# Nanobody substitutions against an RNase NYN domain-containing protein

The target is an RNase NYN domain-containing protein from an Anaerolineae bacterium.

Target sequence: MWRAWRRCVISSPSDKAQASRRSRSFSIVVDGSNVAYEERTAEGKPRLENLYLAMEALHKQYDRVIVIIDAALHHQIDHPQELEDLLQREVVIQAPAETEADYFILETADQLGADVLSNDTFRQYHTHWPWIEDRRIPYMIVDDRFIIYRPAQAHSRMGHGQAQPAGG

Starting nanobody, numbered sequentially rather than by an antibody scheme: EVQLVESGGGLVQAGESLRLSCAASGSIEDYLLVGWYRQPPGKQREGVAAILGDSTAFYAESVKGRFAISKANAKNTVYLQMNSLRPEDTAVYYCKVTDPGEGYWGQGTQVTVSS

This is the structural model for those sequences.
Amino acid sequence: MWRAWRRCVISSPSDKAQASRRSRSFSIVVDGSNVAYEERTAEGKPRLENLYLAMEALHKQYDRVIVIIDAALHHQIDHPQELEDLLQREVVIQAPAETEADYFILETADQLGADVLSNDTFRQYHTHWPWIEDRRIPYMIVDDRFIIYRPAQAHSRMGHGQAQPAGG
Amino acid sequence: EVQLVESGGGLVQAGESLRLSCAASGSIEDYLLVGWYRQPPGKQREGVAAILGDSTAFYAESVKGRFAISKANAKNTVYLQMNSLRPEDTAVYYCKVTDPGEGYWGQGTQVTVSS
Repeated sequence: MWRAWRRCVISSPSDKAQASRRSRSFSIVVDGSNVAYEERTAEGKPRLENLYLAMEALHKQYDRVIVIIDAALHHQIDHPQELEDLLQREVVIQAPAETEADYFILETADQLGADVLSNDTFRQYHTHWPWIEDRRIPYMIVDDRFIIYRPAQAHSRMGHGQAQPAGG
Repeated sequence: EVQLVESGGGLVQAGESLRLSCAASGSIEDYLLVGWYRQPPGKQREGVAAILGDSTAFYAESVKGRFAISKANAKNTVYLQMNSLRPEDTAVYYCKVTDPGEGYWGQGTQVTVSS
């Protein structure tokens, strides 16, 4: 199961082209349940539209967009049949039920060298994955506009300047 | 971690102004996105305004031209200036910062606009 998921996720159309041009590609893992709950329907349900808004916005800046949801979202979301279709087509990936979704999201992002889209800071994981501070991308939804900060400034901290271990 | 306290709400008449404040317990200078949400009576919470780390601001169409978001990094405070208030602006207003820890949302501040 986990190996099959990795094959599906990692074999994006742009992988070969990215590897030949530079040492890394721009990938982002989406905390899909966090996004779906950011704005709710009038009935209080998480919105599938939030996931579409995220994917549309992120495809403008990232080569790969990987959406991961927890197992509970399917039972709560406003359009569960459409979410099931996305899961079957592997557009959206469900975290294994025996695994915490936050851990699965962060482990995936760690293995891929990807950013993470979420308004959860994942504070409990910062010691294990210090990169969360630099690679977590927050967002807001205003009038069905998905607003994210562009990460161009984060790359300047990866150079030969003050090393984080030396500067503290 | 950052704790948020909203203030500045109240009861006003249509056409009047209010300024909301959101005091953060820690530095907000490094945060990529800060903003305001509101929850109208009987409705779900909705985004109203956002300001990015580069000071680019975004607004819901319903408030554009009337509301202005700003932040004062030295004071760790986010502001929402609300001018030309309308009855449909009645809501509990919540401040948001992108490092929300426990207490991600404050308790909010009530704005009531009577006609």

All structures and binding effects here come from computer predictions, not measurements.

## Step 1

What happens on changing the binder's glycine 53 to tyrosine and phenylalanine 58 to leucine? Both lie in CDR2, where Gly53 grazes the target's Tyr149 and Phe58 rests against its Arg145 and Ile147.

Predicted binding is far weaker, and the starting design stays. No reliable binding arrangement emerges. A ring replacing glycine may crowd the loop, but either substitution could be responsible.

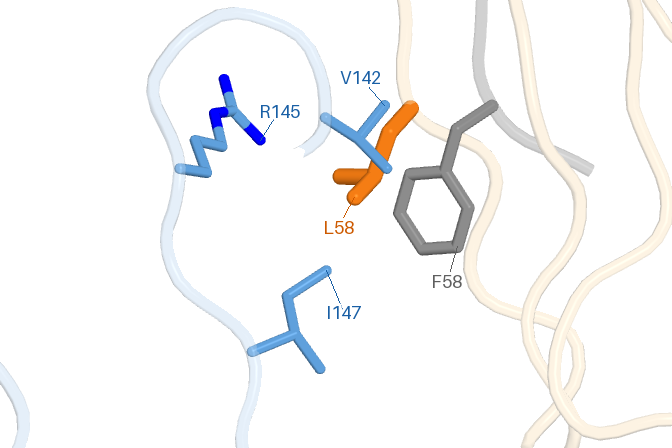
Phenylalanine 58 to leucine, with the old side chain gray, the new one orange, and target Val142, Arg145 and Ile147 blue. The close-ups each come from a single predicted structure, whose polar contacts are dashed; the text goes by what most predictions agree on, which may be fewer bonds.

## Step 2

How do tyrosine 31 to aspartate and phenylalanine 58 to glutamate fare together? Tyr31, in CDR1, has no lasting target contact, while Phe58 touches the target's Arg145 and Ile147.

The pair comes out ahead in the prediction and is kept. Glu58 forms a salt bridge with Arg145 while still touching Ile147. Asp31 makes backbone-mediated hydrogen bonds with the target's Tyr149 and Ala152, and the binder's Pro100 gains contacts too. Charge pairing plausibly helps, though neither substitution can be credited alone.

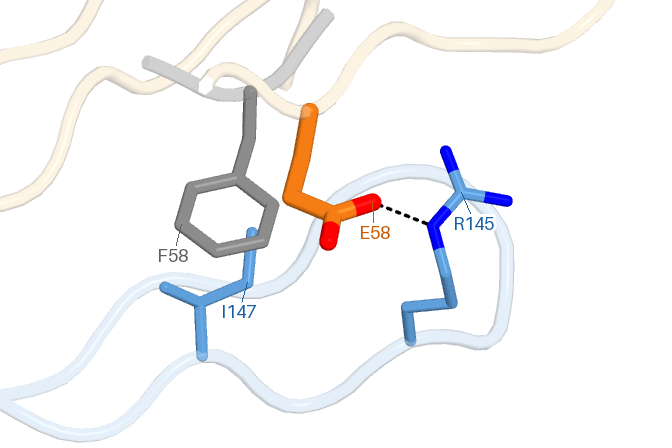
Phenylalanine 58 to glutamate, beside target Arg145 and Ile147.

## Step 3

What does proline 100 to asparagine do in CDR3? The proline lies against the target's Asp134 and Tyr149 and has a backbone hydrogen bond with its Arg136.

This variant falls far behind the best design so far in the prediction and is dropped. It finds no convincing placement. With these particular neighbours, the loop may depend on proline's rigidity.

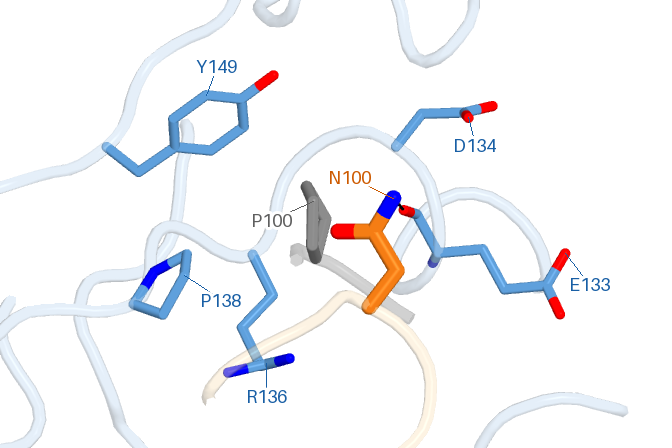
Proline 100 to asparagine, among target Glu133, Asp134, Arg136, Pro138 and Tyr149.

## Step 4

What about aspartate 99 to serine? This CDR3 residue touches the target's Tyr149, and its backbone hydrogen-bonds to the target's Arg136.

Predicted binding is stronger, so Ser99 carries forward. The Arg136 bond survives, and the binder's Leu52 trades the target's Ile147 for Tyr149. A small, neutral side chain may be easier to accommodate than a charged one, although the contacts do not clearly explain the gain.

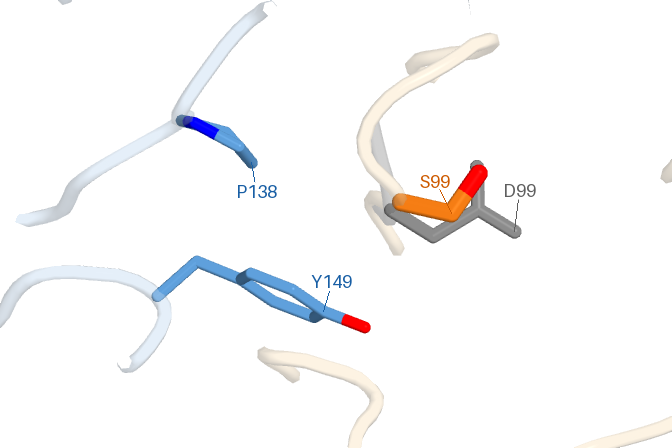
Aspartate 99 to serine, near target Pro138 and Tyr149.

## Step 5

How does the binder respond to leucine 33 to tryptophan with proline 100 to histidine? Leu33, in CDR1, nestles against the target's Tyr139, Met140 and Tyr149, while Pro100 meets its Asp134, Arg136 and Tyr149.

The result is a much poorer predicted binder and is set aside. No dependable complex forms in the model. Tryptophan may overfill leucine's space, but its effect cannot be separated from histidine's.

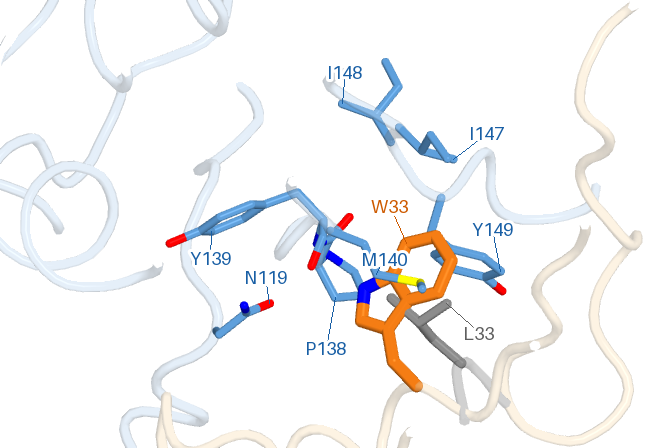
Leucine 33 to tryptophan, amid target Asn119, Pro138, Tyr139, Met140, Ile147, Ile148 and Tyr149.

## Step 6

What does proline 100 to asparagine do with serine at position 99? Pro100 still contacts the target's Asp134, Arg136 and Tyr149.

This time it makes a better predicted binder and becomes the best design so far. Asn100 only brushes the target's Asn119 and Thr121, but the nanobody shifts. Its Leu32 now meets the target's Tyr149 and Pro151, and its Asp54 reaches Tyr149, while its Ser99 and Glu102 lose bonds to Arg136. The gain probably comes from this repositioning. Only residue 99 differs from step 3, so the substitution's predicted effect depends on its neighbour.

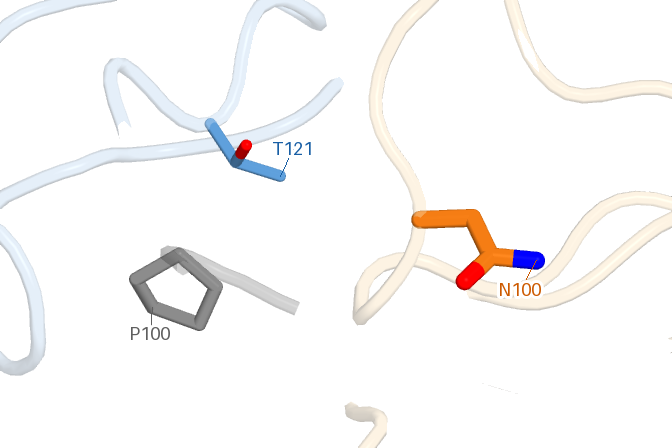
Proline 100 to asparagine near target Thr121, with the earlier binder superimposed on the new pose.

## Step 7

What follows from threonine 98 to glutamine? Thr98, in CDR3, sits against the target's Pro138, and its backbone bonds to the target's Arg136.

Predicted binding weakens sharply, and threonine stays. The model cannot place this binder with confidence. The longer side chain may suit this spot less well than compact threonine.

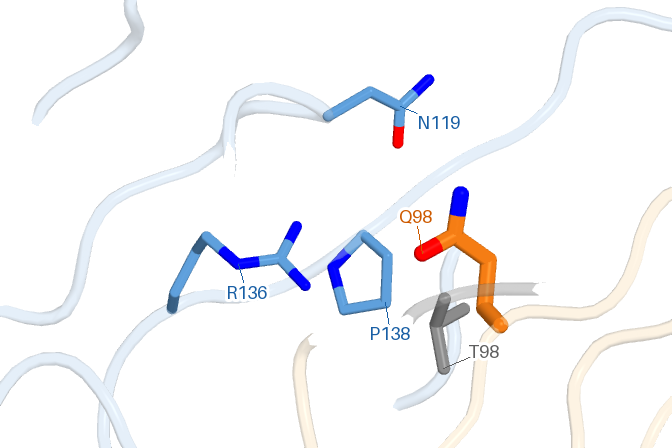
Threonine 98 to glutamine, beside target Asn119, Arg136 and Pro138.

## Step 8

How does leucine 32 to phenylalanine fare? This CDR1 leucine leans on the target's Tyr149 and Pro151.

The prediction puts the variant well behind, so it is discarded. No trustworthy pose results. Both side chains are hydrophobic, which suggests that size or shape matters here.

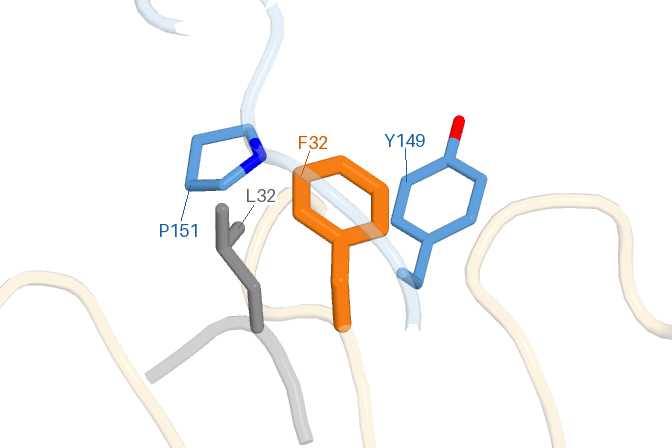
Leucine 32 to phenylalanine, beside target Tyr149 and Pro151.

## Step 9

What is the effect of alanine 57 to serine? Ala57 lies in CDR2 and has no consistent target contact.

Predicted binding is essentially unchanged, and alanine is retained. Ser57 also stays clear of the target, so its hydroxyl presumably has no partner there.

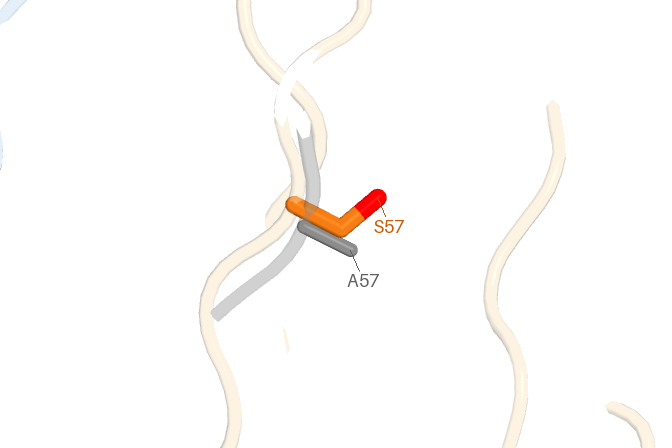
Alanine 57 to serine, with no target residue close enough to draw.

## Step 10

And leucine 32 to isoleucine? The leucine being replaced touches the target's Tyr149 and Pro151.

The variant is a far poorer predicted binder, so Leu32 remains. Ile32 meets the target's Pro138 instead of either former partner. Isoleucine matches leucine in size but branches nearer the backbone. With step 8, this suggests that leucine's particular shape suits the site.

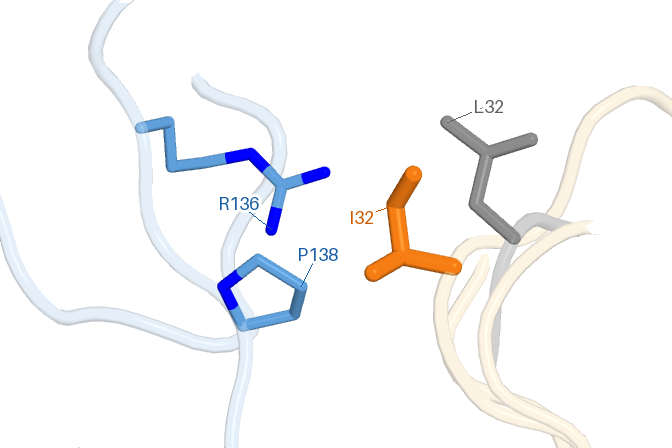
Leucine 32 to isoleucine near target Arg136 and Pro138, with the earlier binder superimposed on the new pose.

## Step 11

What comes of threonine 98 to isoleucine? Thr98 contacts the target's Pro138 and, through its backbone, Arg136.

The substitution comes out far behind in the prediction and is not kept. Ile98 touches Pro138 and the target's Met140 but loses the Arg136 bond. The binder's Leu32 and Asp54 leave the target's Tyr149, and its Lys64 approaches the target's similarly charged Arg145. Extra bulk may disturb the surrounding fit.

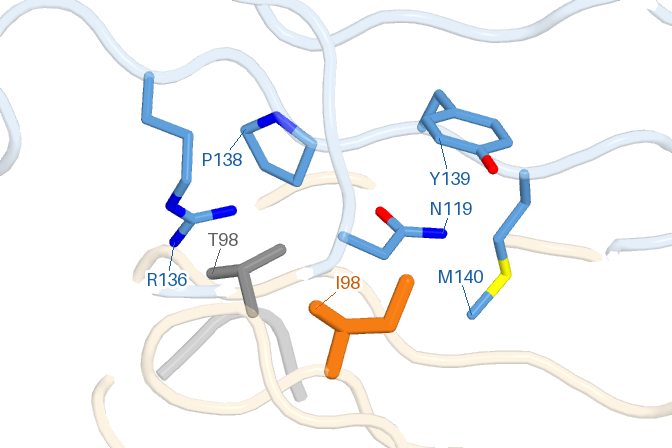
Threonine 98 to isoleucine, among target Asn119, Arg136, Pro138, Tyr139 and Met140.

## Step 12

How do leucine 32 to phenylalanine and threonine 98 to glutamine behave together? Leu32 contacts the target's Tyr149 and Pro151, and Thr98 its Arg136 and Pro138.

Predicted binding is weaker, though by less than with either substitution alone, and the pair is dropped. The binder shifts, leaving Phe32 without a stable partner. Gln98 hydrogen-bonds to Arg136 and touches the target's Asn119 and Pro138, while the binder's Glu102 loses bonds to the target's Asn34 and Asn119. The shift may partly accommodate the larger side chains.

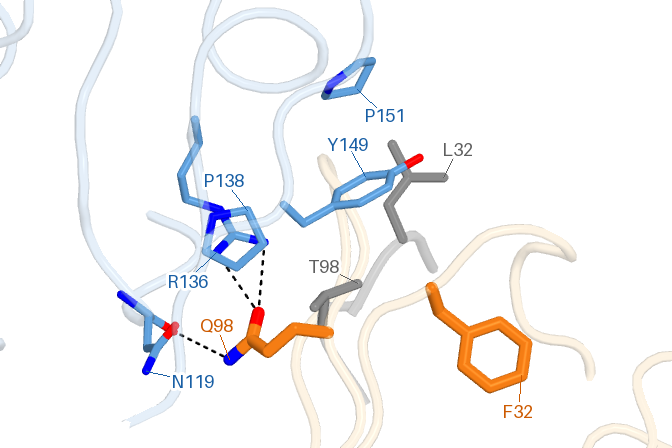
Threonine 98 to glutamine and leucine 32 to phenylalanine, with target Asn119, Arg136, Pro138, Tyr149 and Pro151.

## Step 13

What does asparagine 100 to serine change? Asn100 only skims the target's Asn119 and Thr121.

The two designs finish about level in the prediction, and asparagine stays. Ser100 holds no regular contact, and the binder's Glu102 loses its bond to the target's Asn34. This supports the idea that step 6 owes more to removing proline than to asparagine's own contacts.

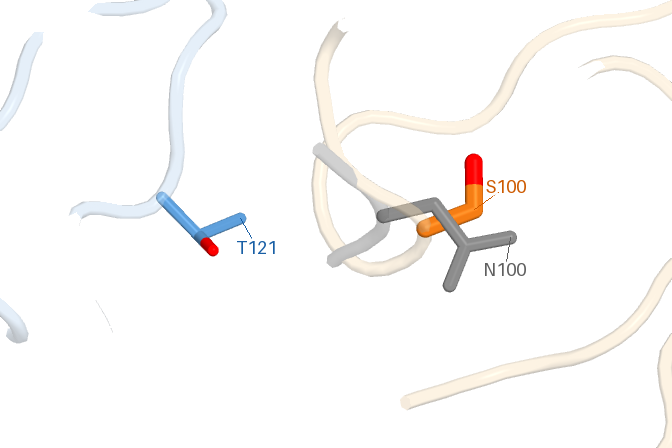
Asparagine 100 to serine, near target Thr121.

## Step 14

What happens when glutamate 29 to aspartate accompanies threonine 98 to glutamine? Glu29, in CDR1, has no persistent target partner, whereas Thr98 meets the target's Arg136 and Pro138.

Predicted binding is much weaker, and neither substitution is adopted. Asp29 also stays off the target. Gln98 keeps both partners, but the binder's Leu32 loses the target's Tyr149 and Pro151, and its Asp54 loses Tyr149. Given step 7, glutamine is the likelier cause.

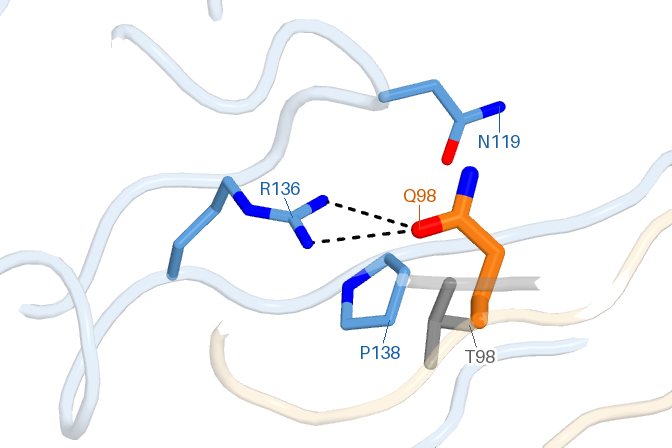
Threonine 98 to glutamine, with target Asn119, Arg136 and Pro138.

## Step 15

How does alanine 50 to tryptophan fare? This small CDR2 residue rests on the target's Met140.

The variant trails far behind in the prediction and is rejected. Trp50 reaches the target's Met140, Val142 and Ile147, but the nanobody binds in a different pose. The large ring probably cannot fit the previous arrangement.

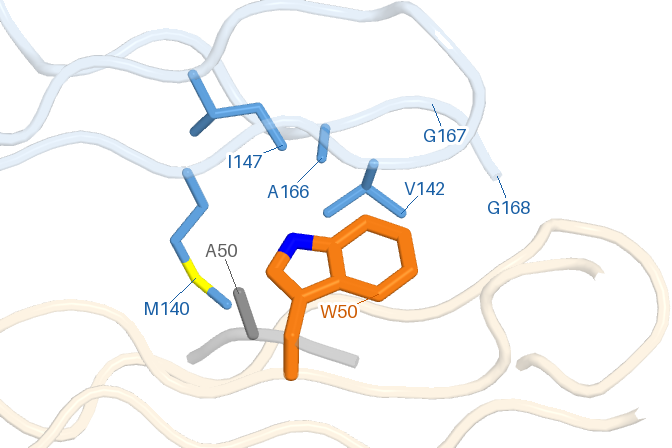
Alanine 50 to tryptophan, with target Met140, Val142, Ile147, Ala166, Gly167 and Gly168.

## The overall best design

The design from step 6 is the best, carrying Asp31, Glu58, Ser99 and Asn100. Its predicted binding is far stronger than the starting nanobody's, and its interface is modelled with confidence.

Final sequence: EVQLVESGGGLVQAGESLRLSCAASGSIEDDLLVGWYRQPPGKQREGVAAILGDSTAEYAESVKGRFAISKANAKNTVYLQMNSLRPEDTAVYYCKVTSNGEGYWGQGTQVTVSS

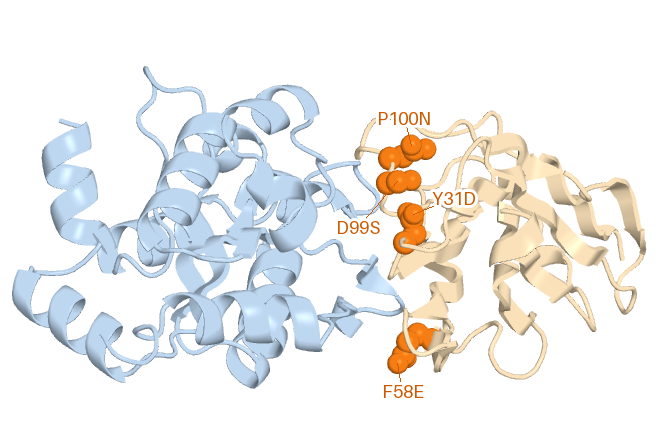
The final complex, with the target pale blue, the binder pale orange, and side chains that differ from the start as orange spheres.

## What this target wants from a binder

The predictions favor closely fitting side chains along the target's stretch from Pro138 to Pro151. The binder's Leu32 covers Tyr149 and Pro151, Leu33 and Ala50 meet Met140, and Leu52 spans Ile147 and Tyr149. An acidic residue at binder position 58 complements the target's Arg145, although that gain is seen only together with Asp31.

In CDR3, they favor compact Thr98 against the target's Arg136 and Pro138, serine at 99 and, once that serine is present, a small polar residue at 100. Framework contacts, not varied here, complete the interface: the binder's Tyr37 hydrogen-bonds to the target's Glu38, and its Glu1 pairs with the target's Arg123.

The predictions disfavor phenylalanine or isoleucine at binder position 32, glutamine or isoleucine at 98, and tryptophan at 50. Large rings at 33 and 53 are suspect too, though tested only in pairs.